The target was an ABM domain-containing protein from Clostridia.

Target sequence: MITILAFMKALPGKENELAEVCALLANEVKVNEKGNFMYKVHVAAADPSEFILVEKYEDEQALEIHRNTAYLKEAKVKFQTLLAVPLQLKFLNELE

Starting nanobody, numbered sequentially along its chain: EVQLVESGGGLVQAGGSLRLSCVASGISIGNSFLAWYRQPPGNERDWVATIEGDSTTYADSVKGRFTVSRDNAKNTLYLQMNSLEPEDTATYYCWDWDYDIWGQGTLVTVSS

Modelled complex:
Amino acid sequence: MITILAFMKALPGKENELAEVCALLANEVKVNEKGNFMYKVHVAAADPSEFILVEKYEDEQALEIHRNTAYLKEAKVKFQTLLAVPLQLKFLNELE
Amino acid sequence: EVQLVESGGGLVQAGGSLRLSCVASGISIGNSFLAWYRQPPGNERDWVATIEGDSTTYADSVKGRFTVSRDNAKNTLYLQMNSLEPEDTATYYCWDWDYDIWGQGTLVTVSS
Repeated sequence: MITILAFMKALPGKENELAEVCALLANEVKVNEKGNFMYKVHVAAADPSEFILVEKYEDEQALEIHRNTAYLKEAKVKFQTLLAVPLQLKFLNELE
Repeated sequence: EVQLVESGGGLVQAGGSLRLSCVASGISIGNSFLAWYRQPPGNERDWVATIEGDSTTYADSVKGRFTVSRDNAKNTLYLQMNSLEPEDTATYYCWDWDYDIWGQGTLVTVSS
């Protein structure tokens, strides 16, 4: 089980557009990726520009399938114009 | 283990050229979303250029002067920098989206 936190900061005025791209991406993951167990986007309660995506995958193979999807590649292009800073990732091992 | 290592920085006169390299290990750059960033002295990192597949994009400040490319056989990302200006002085970093991993940086100093 692989858990990823993706930290994203929206450019000023791009918060709604970033939320929309994330929502569409999450729907594609839910429909297409059997090895994904969670793909949920969150907005920080204190900062509407701060987004956290929580992802869970069965294994490295499931994660590699996600990385190679066309809809993720398309989303990355859109994120280029919506993020204020490079995204940050934290890879987690779930404790029993 | 995924690693990125930049090289090719140095001191160059305004109007000159440099080619930076970013050698990757532990990943195949052919399938990666890769970018160059730069950090001018005392400033934040600024986006320079991105490559994914055959698609390249550039910051307005470097368009027409900088070219990003890659050599899949050598697993290396390049940044060709032409018509350098003093404002291009920075530490240059390569970055991989999928692993959120940075190289250590290579310093470029452009003297007037």

All structures and mutation effects below were predicted by a model, and none was measured.

## Design 1

Changing G to D at position 53, S to R at 55 and D to Q at 100 gave tighter computed binding. In CDR2, two positions that had lacked steady contacts formed salt bridges: D53 with target K73, and R55 with target E74, while also resting on V77. In CDR3, Q100 kept the aspartate's contacts with target Q88 and L89. The new charge pairs plausibly helped, though no mutation was isolated. This became the working design.

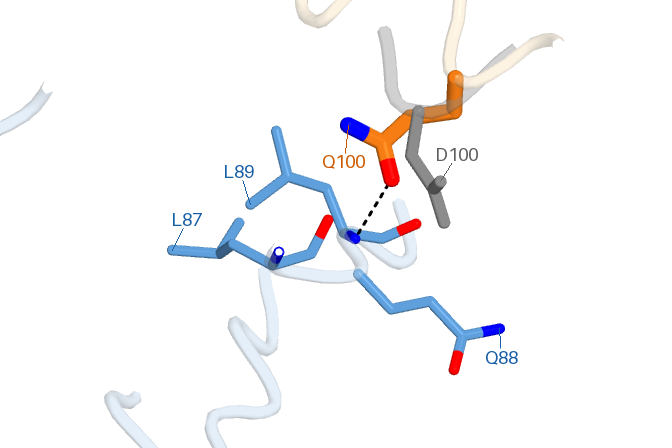
D to Q at position 100 beside target L87, Q88 and L89, with the old side chain gray, the new one orange and the target blue. Throughout, dashed lines are the polar contacts of just the one model drawn; the discussion ignores those that don't recur across predictions.

## Design 2

N to D at position 31, E to F at 52 and Q to E at 100 probably left the nanobody binding more tightly. F52 traded a salt bridge with target K76 for packing across K73, K76 and V77, a helical patch whose valine and lysine stems could suit a ring. D31 lost a backbone hydrogen bond to target R67, and E100 reached target F91. The binder also shifted, bringing framework W47 onto target V85 and P86. All three mutations were carried forward.

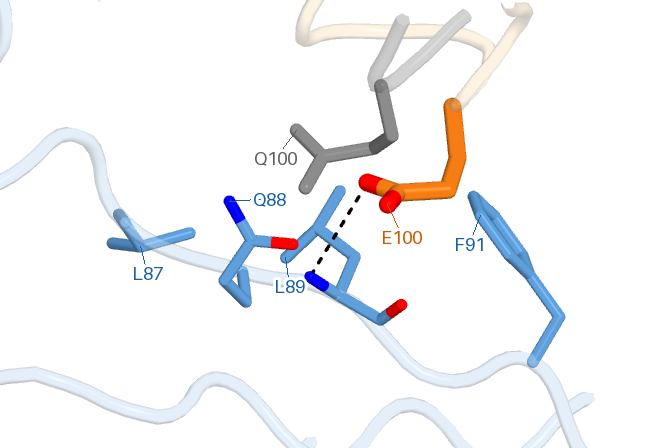
Q to E at position 100 near target L87, Q88, L89 and F91.

## Design 3

Versus the working design, the variant with F to D at position 52 was probably a far weaker binder. The model could not place it reliably. A short carboxylate presumably could not replace the ring's cover over target K73, K76 and V77, despite the nearby positive charges.

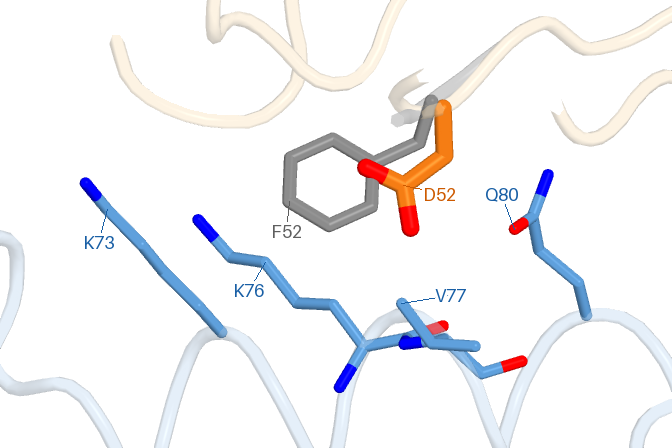
F to D at position 52, overlaid on the earlier pose, with target K73, K76, V77 and Q80.

## Design 4

Weaker binding was computed for W to D at position 97. This CDR3 tryptophan had lain against target K76, F79, L87 and L89. Aspartate offered only a salt bridge to K76, apparently too little to repay the lost hydrophobic contact, and binder F33 lost touch with that lysine. W97 stayed.

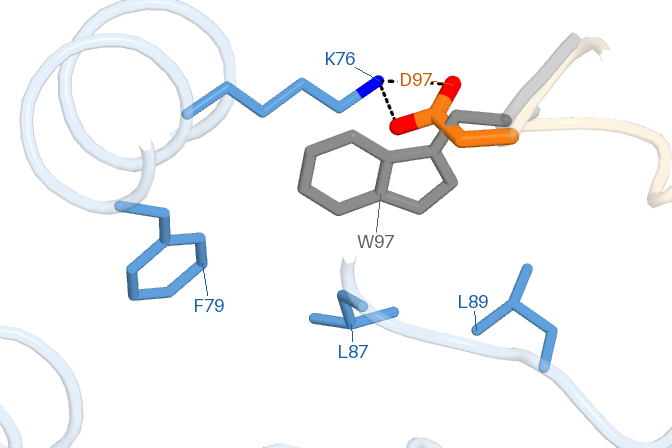
W to D at position 97 among target K76, F79, L87 and L89.

## Design 5

E to M at position 100 probably left the nanobody binding far less tightly. Glutamate had hydrogen-bonded to the backbone of target L89 and touched F91, whereas the variant had no dependable binding geometry. This strand site may need a polar side chain.

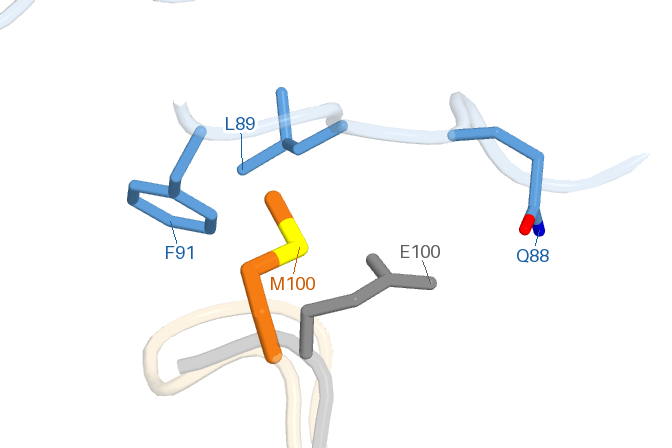
E to M at position 100, overlaid on the earlier pose, with target Q88, L89 and F91.

## Design 6

Against the working design, the variant with E to Q at position 100 was probably the stronger binder. Glutamine kept the hydrogen bond to the target's L89 backbone and fitted against Q88, L89 and F91. A neutral amide can both donate and accept hydrogen bonds and is easier to bury than a carboxylate, which may explain the gain. The reversion was kept, and it suggested that design 2 had improved despite its glutamate.

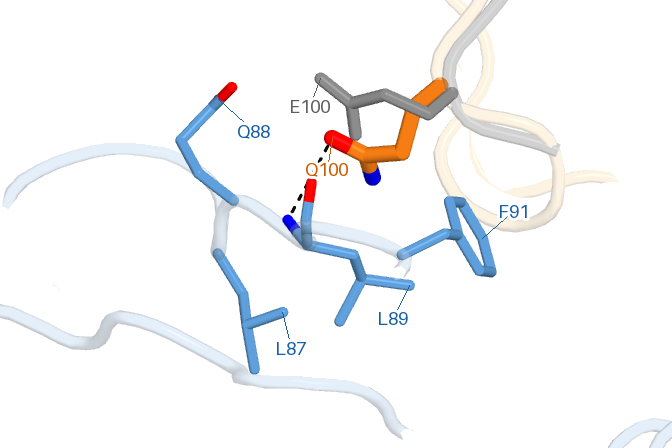
E to Q at position 100 beside target L87, Q88, L89 and F91.

## Design 7

Computed binding was far weaker with F to M at position 33, W to N at 97 and D to E at 98. In CDR1, M33 held target K76 but lost Q80. N97 replaced packing against target K76, F79 and L87 with a hydrogen bond to the L87 backbone. E98 kept its polar contacts but no longer leaned on target R67. Lost packing was a likely cause, though it could not be assigned to one mutation.

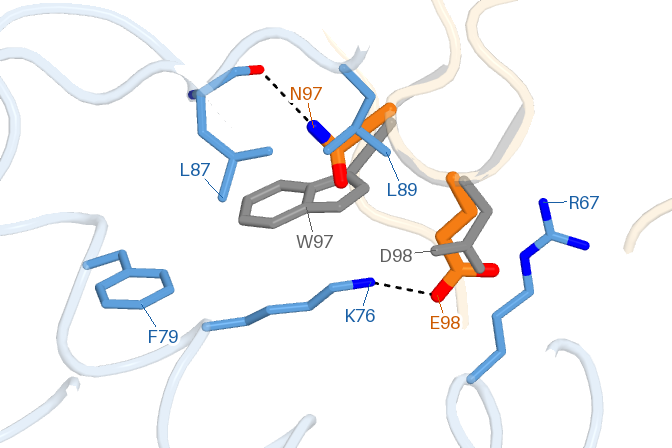
D to E at position 98 and W to N at 97, with target R67, K76, F79, L87 and L89.

## Design 8

F to Y at position 33, D to F at 98 and Y to F at 99 probably loosened binding greatly. No trustworthy complex emerged. Previously, F33 had touched target K76 and Q80, D98 and Y99 had both met target R67, and D98 had paired with K76. Removing an acid between two basic residues may have hurt, but this was not tested alone.

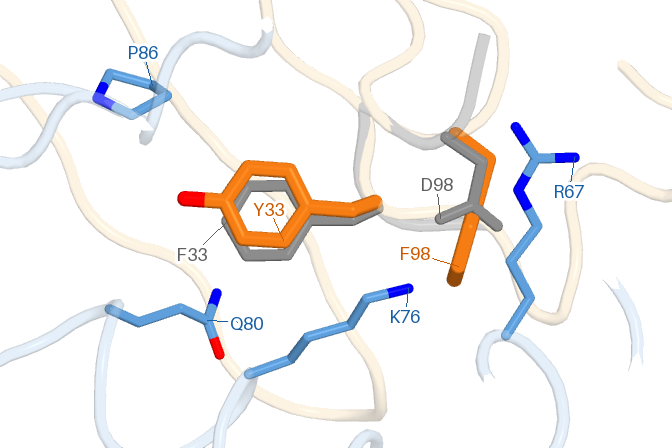
D to F at position 98 and F to Y at 33, overlaid on the earlier pose, with target R67, K76, Q80 and P86.

## Design 9

Compared with the working design, the variant with F to L at position 52, D to K at 53 and T to R at 57 was probably much weaker. L52 no longer reached target K73, and K53 lost the salt bridge to it, perhaps through charge repulsion. R57 gained hydrogen bonds to the target backbone at Q80, L83 and A84, which apparently did not compensate.

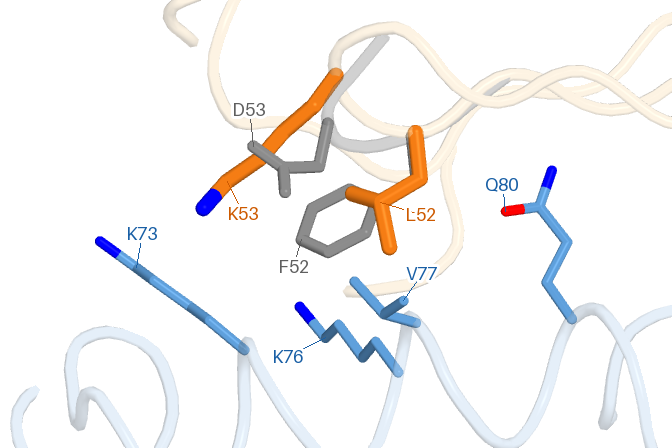
F to L at position 52 and D to K at 53, with target K73, K76, V77 and Q80.

## Design 10

For R to S at position 55 with W to R at 97, computed binding was far weaker, and the binder's placement was uncertain. The mutations removed side chains that had covered target V77 and the patch around F79 and L87. R97 may also have been repelled by target K76.

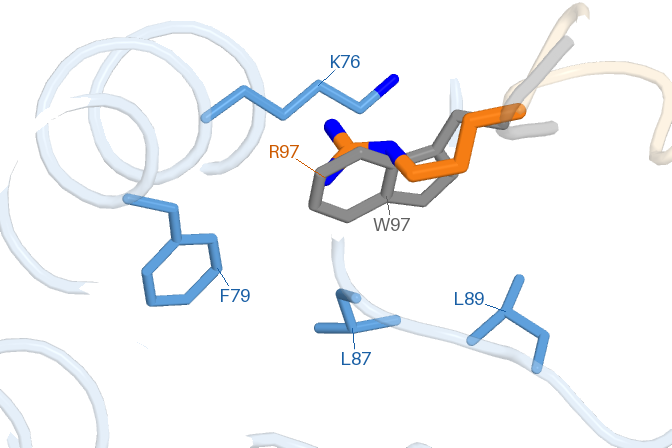
W to R at position 97, overlaid on the earlier pose, with target K76, F79, L87 and L89.

## Design 11

I to K at position 51 and F to I at 52 probably left binding much looser. I51 had only grazed target Q80, and lysine made no lasting contact. I52 retained target K73 but lost K76 and V77. The binder shifted, taking W47 and T50 off target P86. A branched side chain may have been a poor substitute for the flat ring, although K51 could also have contributed.

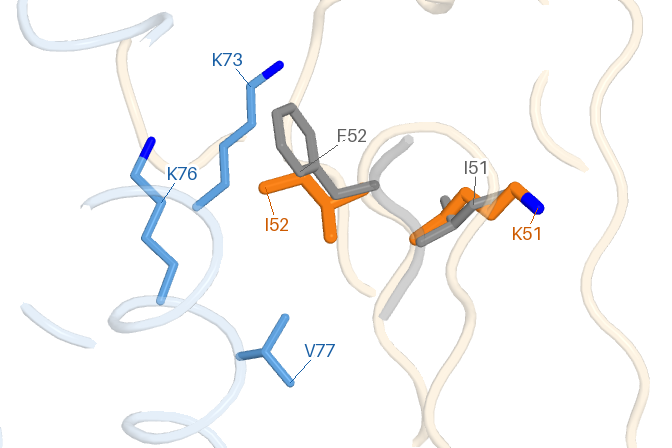
F to I at position 52 and I to K at 51, with the old binder overlaid on the new pose beside target K73, K76 and V77.

## Design 12

Versus the working design, the variant with F to L at position 33, F to S at 52 and D to W at 98 was probably far weaker. The model found no convincing arrangement, so the new contacts were unknown. All three original residues had met target K76, suggesting that too much support around that lysine went at once.

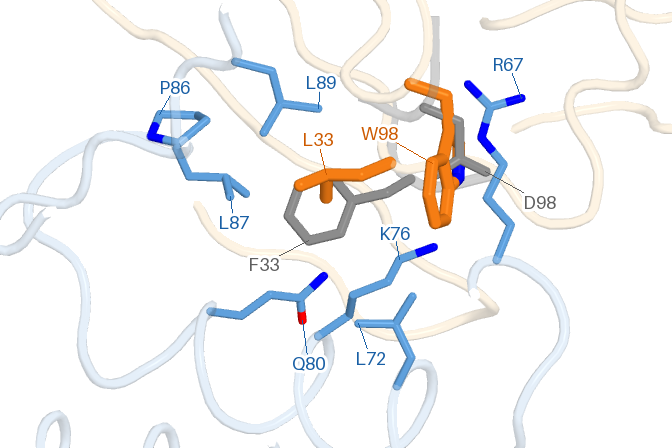
D to W at position 98 and F to L at 33, with target residues including R67, K76 and Q80.

## Design 13

Tighter binding was computed for S to T at position 28 with I to V at 29. Neither CDR1 position contacted the target steadily, before or after. Elsewhere, binder Y99 regained a hydrogen bond to target E64 that had disappeared in design 6. An indirect effect on loop shape was possible, but the contacts did not establish a cause. Both mutations joined the working design.

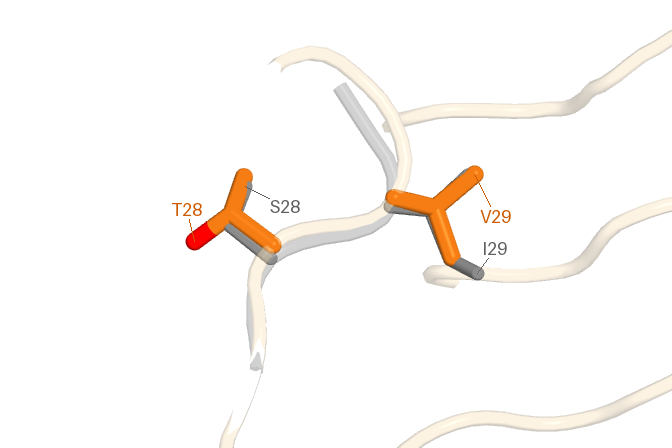
S to T at position 28 and I to V at 29, with no target residue close enough to draw.

## Design 14

F to I at position 33, T to I at 50 and D to L at 53 probably left the nanobody binding far less tightly. I33 lost target Q80, while I50 touched target P86 as threonine had. L53 gave up the salt bridge to target K73 and only brushed V77, and binder F52 also lost K73. As in design 9, releasing that lysine may have been costly.

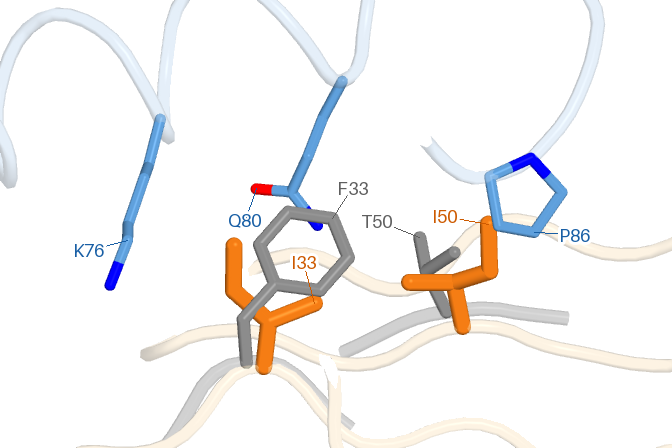
F to I at position 33 and T to I at 50, with target K76, Q80 and P86.

## Design 15

Against the working design, the variant with R to G at position 55 was probably the weaker binder. Its backbone still hydrogen-bonded to target Q80, but contact with target V77 vanished, and binder T50 left target P86. The arginine side chain therefore seemed useful, though glycine may also have made CDR2 too flexible.

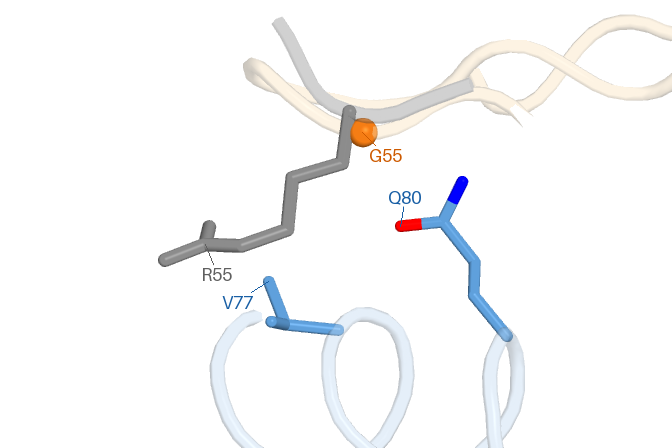
R to G at position 55 beside target V77 and Q80.

## Design 16

Computed binding was far weaker with F to M at position 52 and R to P at 55. M52 reached only target K73. P55 lost both the contact with target V77 and the backbone hydrogen bond to Q80, perhaps because proline restricts the loop and lacks an amide hydrogen. The binder shifted, pulling W47 off target V85 and P86 and breaking the bond from Y37 to target Q88.

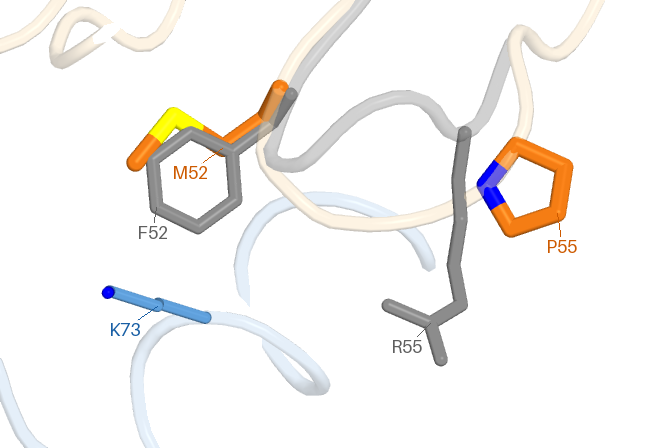
F to M at position 52 and R to P at 55, with the old binder overlaid on the new pose beside target K73.

## What the predictions favored

Design 13 was the best overall, with a confidently modelled interface and far tighter predicted binding than the start. It carried T28, V29, D31, F52, D53, R55 and Q100.

Final sequence: EVQLVESGGGLVQAGGSLRLSCVASGITVGDSFLAWYRQPPGNERDWVATIFDDRTTYADSVKGRFTVSRDNAKNTLYLQMNSLEPEDTATYYCWDWDYQIWGQGTLVTVSS

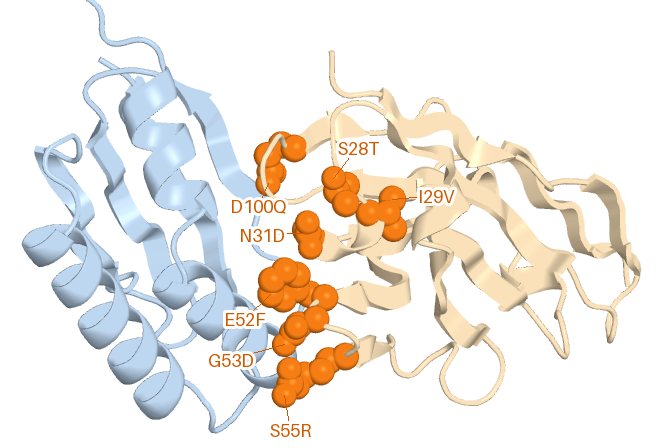
The final complex, with the target pale blue, the binder pale orange and side chains that differ from the start as orange spheres.

On the target's helical surface, the predictions favored aromatic packing flanked by acids. Binder F52 covered target K73, K76 and V77, W97 spanned target K76, F79 and L87, and F33 met target K76 and Q80. Binder D53 and D98 paired with target K73 and K76 respectively, while the long R55 side chain lay on V77.

Along the target's strand, they favored a neutral polar residue, Q100, bonded to the L89 backbone. Binder Y37, W47, T50 and W95 surrounded target P86, and Y99 engaged target E64 and R67.

Single mutations supported the choices at positions 52, 55, 97 and 100, while the others rested on combined mutations or contacts alone. The predictions argued against aspartate at 52 or 97, glycine at 55 and methionine at 100, and less directly against removing the acids at 53 and 98 or replacing the ring at 33.